A nanobody against a DUF1040 family protein

The target was a DUF1040 family protein from Herbaspirillum sp. SJZ107, or possibly one domain of it. The site was a largely helical surface bordered by loops, mixing charged, polar and hydrophobic side chains.

Target sequence: MPTMRDPARIDEVLKLLREVWTLEPDLRLGQLIYNAARISEPGLSDVFSIEDSSLYKGLARYLEQIQVDRSLKPTNE

Starting nanobody: EVQLVESGGGLVQAGGSLRLSCAASGFTSRRQFYYWYRQAPGKEREWVAAIDARSSFEYADSVKGRFTISRDNSKNTVYLQMNSLKPEDTAVYYCNVLDLPWGELVKFYWGQGTQVTVSS

Backbone model:
Amino acid sequence: MPTMRDPARIDEVLKLLREVWTLEPDLRLGQLIYNAARISEPGLSDVFSIEDSSLYKGLARYLEQIQVDRSLKPTNE
Amino acid sequence: EVQLVESGGGLVQAGGSLRLSCAASGFTSRRQFYYWYRQAPGKEREWVAAIDARSSFEYADSVKGRFTISRDNSKNTVYLQMNSLKPEDTAVYYCNVLDLPWGELVKFYWGQGTQVTVSS
Repeated sequence: MPTMRDPARIDEVLKLLREVWTLEPDLRLGQLIYNAARISEPGLSDVFSIEDSSLYKGLARYLEQIQVDRSLKPTNE
Repeated sequence: EVQLVESGGGLVQAGGSLRLSCAASGFTSRRQFYYWYRQAPGKEREWVAAIDARSSFEYADSVKGRFTISRDNSKNTVYLQMNSLKPEDTAVYYCNVLDLPWGELVKFYWGQGTQVTVSS
């Protein structure tokens, strides 16, 4: 059967995934995906069920949090 | 040890306001996402609001326009300003935090909850 999902999403998701994973290289890919899924859907009990658009949103929020964390000045207190 | 402490609950008349606080401590980084949930007697816990790193926020439809979530990163504290309160807002309110330690799986923390009671 033909796919009903837009193949153009693949490059977009993979580009963002690579960007986040590059900043979190000590994570295994499955852990990265799980973390991103839980950010977008914190009540999620089954990563198998997440839609690609929701995972993309989670990855985007993950990237923003990493960037904010890295841009903060070191604190002595 | 990670601790989340909710405060600010209480008894208020319909139409009134309360501000809830969730003070977080014990995290080793600044990589947390904050959520508010509530649970009325006999009902399942339901999501209320979320805030992320860019102060982007989302709300459940039932509270839009009345509740505002905000955060103070310098104090590791998240707030829920609740205005125009209704009796149906009566619930225990819980702070929920997703923590993303470097190179690790996400960790979840829940506070003990703070009671909000809205009388007519």

All structures and changes in binding were predicted computationally, and none was confirmed by measurement. Residues are numbered sequentially along each chain, without an antibody numbering scheme. Each candidate carried substitutions in the best binder so far, the incumbent, and replaced it only if predicted to bind better. The starting nanobody could not be placed reliably on the target.

1. The first candidate carried E58->D in CDR2, where the glutamate had no dependable contacts to assess. The prediction was that this left binding about unchanged. The shorter acid kept the charge, and the binder's placement remained uncertain.

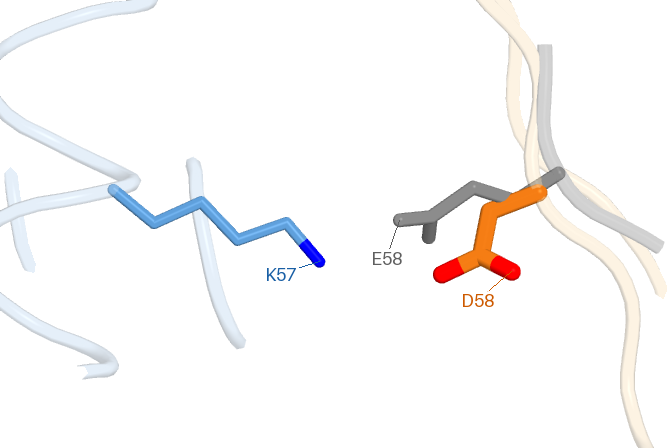
E58->D near target K57, with the old side chain gray, the new one orange and target residues blue. These views use one predicted model apiece and draw its polar contacts as dashes; a bond that most other predictions lack is treated as absent in the text.

2. D52->G removed a CDR2 aspartate whose contacts were likewise unknown. What it produced was tighter predicted binding, and this candidate became the incumbent. The binder now had a defined placement, with G52 just grazing target Q65. Losing the side chain may have let the loop approach the helix or adopt a backbone shape more accessible to glycine.

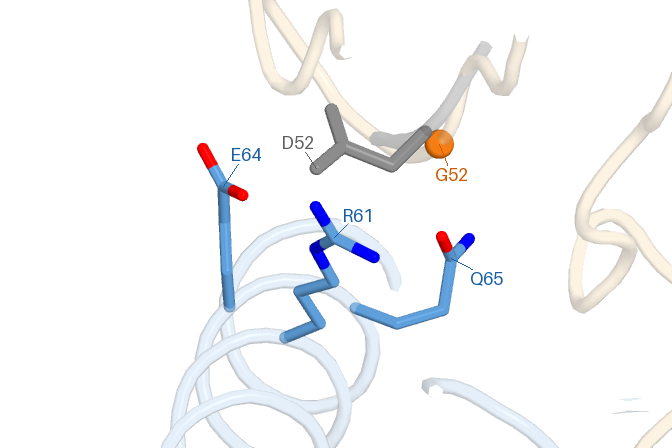
D52->G with target R61, E64 and Q65.

3. L100->Y replaced a CDR3 leucine that lay against target N35, I39 and Y62. Carrying it, the binder was predicted to bind worse than the incumbent. No reliable complex emerged, suggesting that the larger, rigid ring did not fit the space leucine filled.

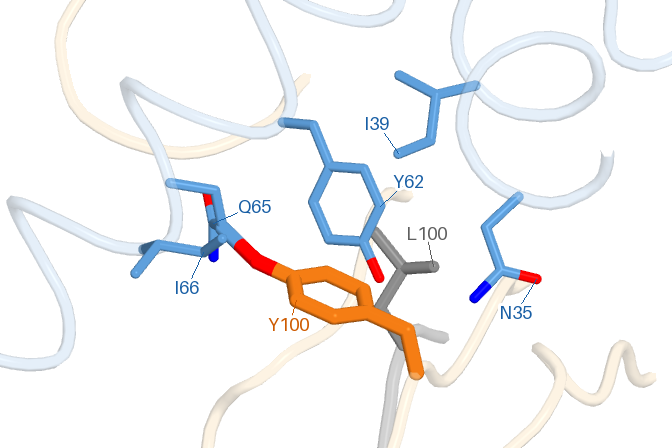
L100->Y with target N35, I39, Y62, Q65 and I66.

4. L100->P changed the same leucine, nestled among target N35, I39 and Y62. The calculation indicated weakened binding. The placement again became uncertain. Proline reaches less far and constrains the backbone, and either property could have disturbed the fit.

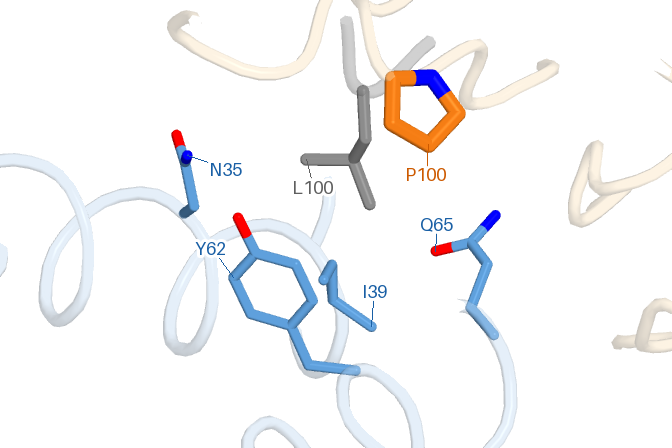
L100->P with target N35, I39, Y62 and Q65.

5. G103->N added a side chain to a CDR3 residue whose backbone hydrogen-bonded to target E24. Predicted binding was essentially unaltered, so glycine stayed. Asparagine kept that bond, rested against target E24 and D26, and hydrogen-bonded to the D26 backbone. Such polar contacts may only have repaid the cost of displacing water.

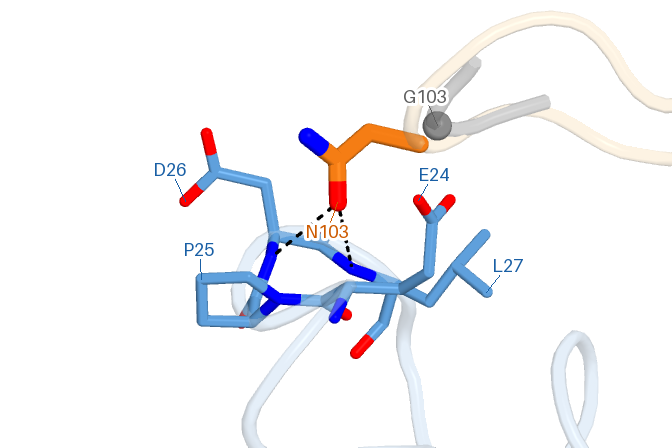
G103->N with target E24, P25, D26 and L27.

6. G52->P replaced the CDR2 glycine that brushed target Q65. This candidate was expected to bind less well than the incumbent. Its position on the target was unresolved. Since proline is also uncharged, glycine's advantage over aspartate probably involved small size or backbone freedom rather than charge removal alone.

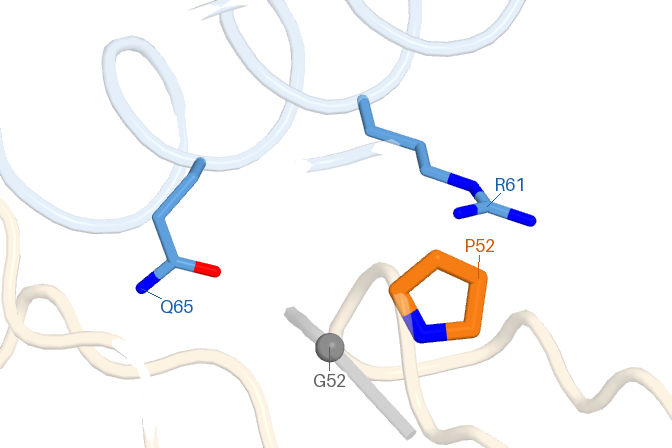
G52->P with target R61 and Q65.

7. G103->Y returned to the glycine whose backbone bonded to target E24. The prediction was that it weakened binding. The complex could no longer be modelled with confidence. As asparagine had been tolerated, the likely problem was the bulk of the ring.

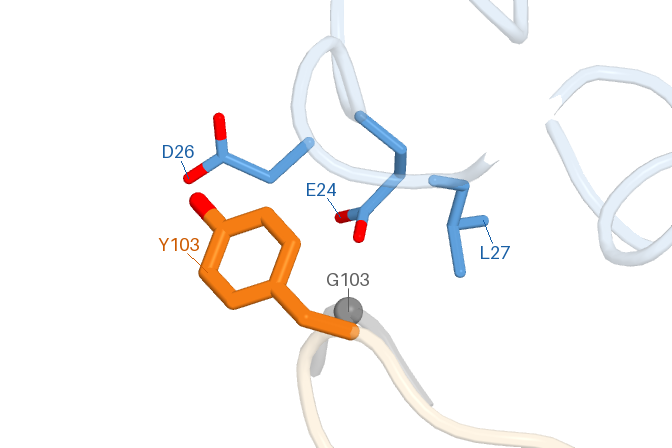
G103->Y with target E24, D26 and L27.

8. W102->R replaced a CDR3 tryptophan that rested on target E24. The result was far tighter predicted binding and a new incumbent. R102 lay near the like-charged target R70, which does not explain the gain. Elsewhere, binder R54 gained packing and a salt bridge with target E64, while binder A53 and L98 lost packing against target E64 and I39, respectively. Removing the large ring may have let the binder settle differently.

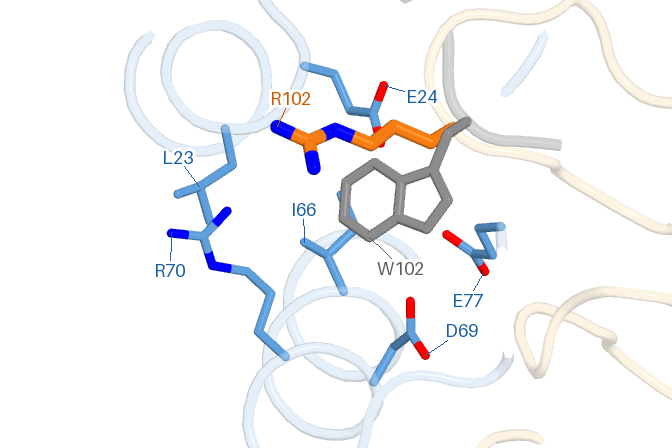
W102->R with target L23, E24, I66, D69, R70 and E77.

9. L105->W enlarged a CDR3 leucine that touched target Q31 and Y34. With it, the binder was predicted to bind worse than the incumbent. Tryptophan packed only against Q31, and neighbouring V106 lost its packing on target R38. The ring probably displaced this stretch of loop, and new polar contacts elsewhere did not compensate.

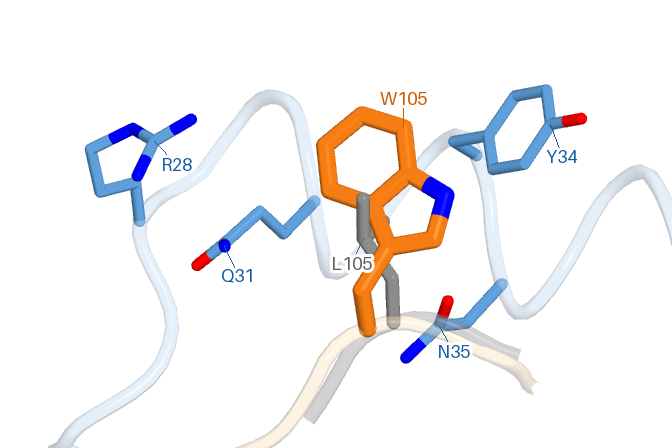
L105->W with target R28, Q31, Y34 and N35.

10. S56->T altered a CDR2 serine that made no persistent target contact. Binding was computed to stay about the same, and serine was retained. Threonine packed against target R61 and hydrogen-bonded to target E64, and further contacts appeared elsewhere. A richer set of contacts thus did not ensure a better prediction.

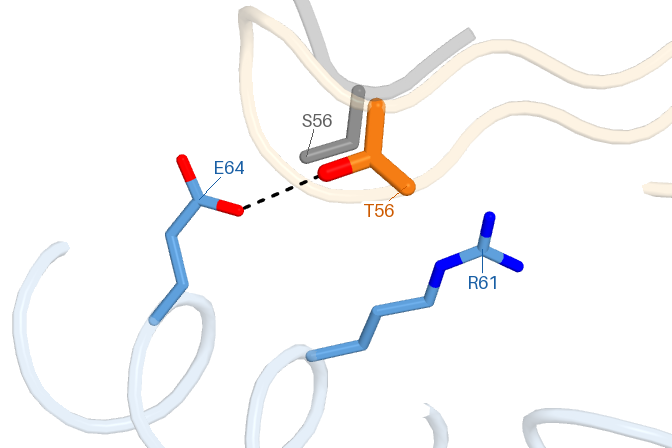
S56->T with target R61 and E64.

11. V106->A trimmed a CDR3 valine that packed against target Y34 and R38 and bonded through its backbone to target N35. The outcome was much the same predicted binding. Alanine lost the packing but kept the hydrogen bond, while several contacts shifted elsewhere. The backbone may have mattered more here than the side chain.

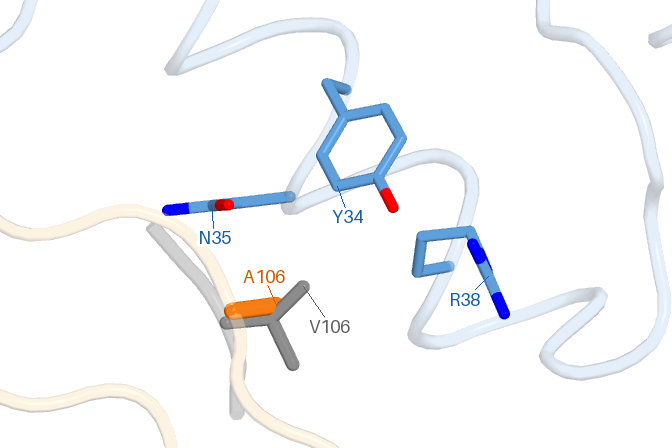
V106->A with target Y34, N35 and R38.

12. R54->A removed a CDR2 arginine that lay against target E64 and V68 and formed a salt bridge with E64. The candidate was expected to bind like the incumbent. Alanine retained only packing on E64. The salt bridge therefore seemed dispensable, and an unlikely explanation for the gain in candidate 8.

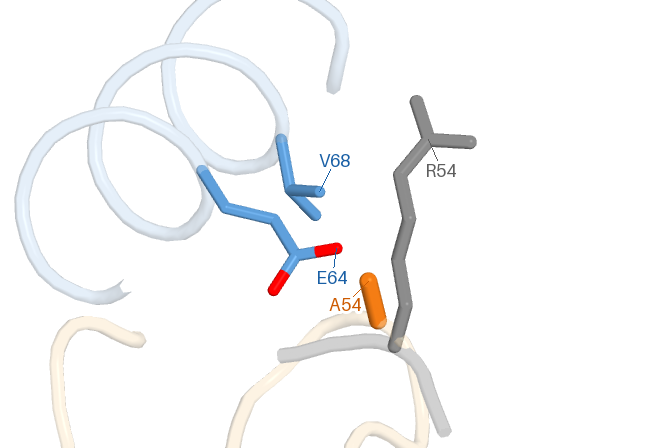
R54->A with target E64 and V68.

13. S56->G + E58->D + F108->E changed CDR2 and CDR3 together. S56 had no lasting contact, E58 formed a salt bridge with target R61, and F108 packed against target R38. The combination was predicted to strengthen binding, and it became the incumbent. G56 still made no steady contact, D58 paired with target K57, and E108 formed a salt bridge with target R38. Binder R30 also gained packing on target D69, and framework Y37 a hydrogen bond to the target G43 backbone. Acids plausibly suited these basic target residues, but no single substitution could be credited. E58->D had been tested alone only in the poorly placed starting binder.

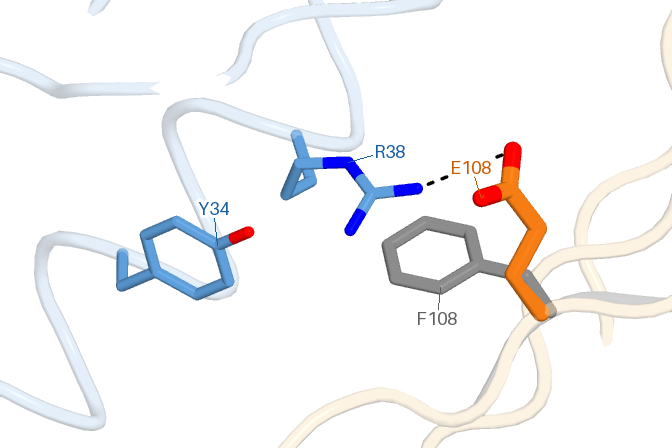
F108->E with target Y34 and R38.

14. L100->P was tried in the new incumbent, where leucine still touched target N35, I39 and Y62. It produced weaker predicted binding. This time the complex was defined, and proline reached only Y62. Binder R30 also lost packing on target D69 and rearranged its hydrogen bonds. Together with the earlier candidates, this suggested that the site needed leucine's reach and shape.

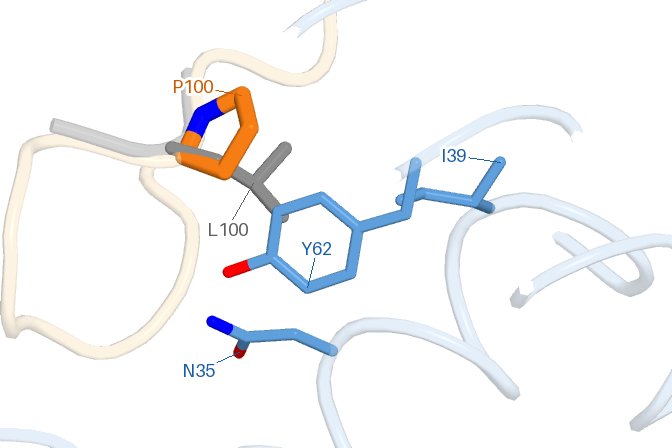
L100->P with target N35, I39 and Y62.

15. F33->V shrank a CDR1 phenylalanine that spanned target I39, R61 and Q65. Carrying it, the binder was computed to bind worse than the incumbent. Valine touched only Q65, and binder R30 shifted much as in candidate 14. The broad ring had probably covered a hydrophobic surface that valine left exposed.

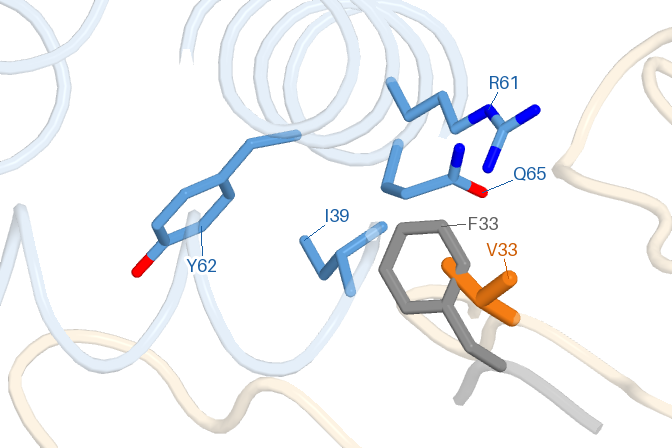
F33->V with target I39, R61, Y62 and Q65.

16. F57->L replaced a CDR2 phenylalanine lying against target R61. The prediction was that binding hardly changed. Leucine made only glancing contact with R61, which gained a salt bridge to binder D58. Either that pairing compensated or the ring had contributed little.

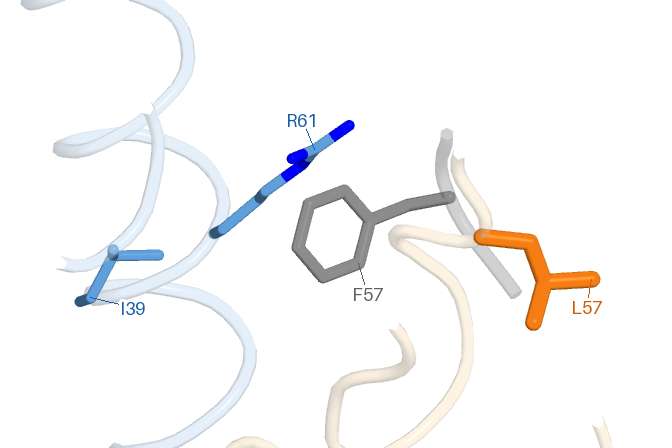
F57->L with target I39 and R61.

17. L105->V shortened the CDR3 leucine beside target Q31 and Y34. Modelled binding was essentially unaltered. Unlike tryptophan, valine preserved both contacts, suggesting that a modest aliphatic side chain sufficed.

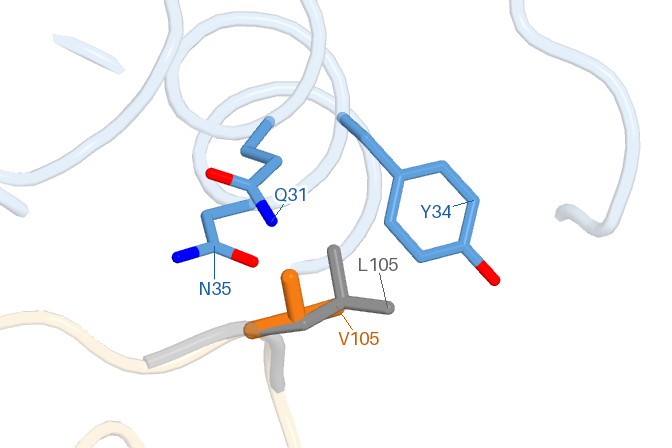
L105->V with target Q31, Y34 and N35.

18. F57->I again replaced the CDR2 ring that rested on target R61. The candidate was predicted to bind about as well as the incumbent. Isoleucine made no consistent target contact. Binder S55 gained hydrogen bonds to target E64, while binder R30 and A53 lost backbone bonds to target Q65. With both aliphatic replacements tolerated, the ring appeared inessential.

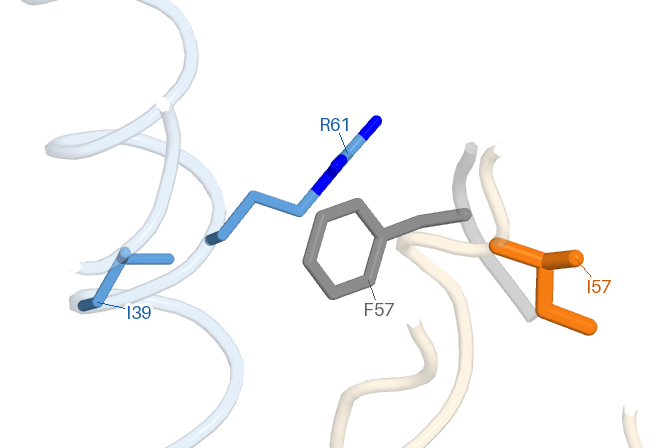
F57->I with target I39 and R61.

The best design overall was candidate 13, carrying D52->G + S56->G + E58->D + W102->R + F108->E. It had a confidently modelled interface and was predicted to bind far better than the starting nanobody.

Final nanobody: EVQLVESGGGLVQAGGSLRLSCAASGFTSRRQFYYWYRQAPGKEREWVAAIGARSGFDYADSVKGRFTISRDNSKNTVYLQMNSLKPEDTAVYYCNVLDLPRGELVKEYWGQGTQVTVSS

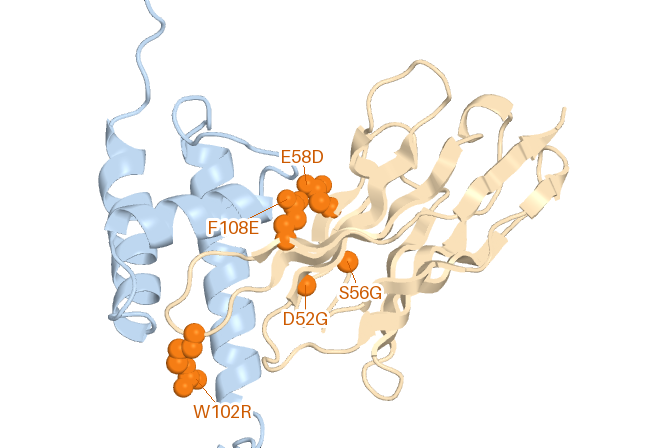
The final complex, with the target pale blue, the binder pale orange and side chains that differ from the start as orange spheres.

For this target, the predictions favored well-fitted hydrophobic side chains around target I39: phenylalanine at binder position 33, also reaching target R61 and Q65, and leucine at 100, also reaching target N35 and Y62. Position 105 suited leucine or valine against target Q31 and Y34. Glycine was preferred at 52, glycine or asparagine at 103, and arginine over tryptophan at 102, although the contacts left that last preference unexplained. Acids at 58 and 108, facing target K57 and R38, were favored as a set with G56.

The modelled interface also included salt bridges from binder R30 and R31 to target D69, and from R31 to target E24, along with packing of binder Y35, Y37 and W47 on target P42. These binder positions were never varied, so their importance was untested. Binder positions 54, 57 and 106 tolerated the replacements tried. The predictions argued against proline at 52 or 100, tyrosine at 100 or 103, tryptophan at 105, and shrinking the ring at 33 to valine.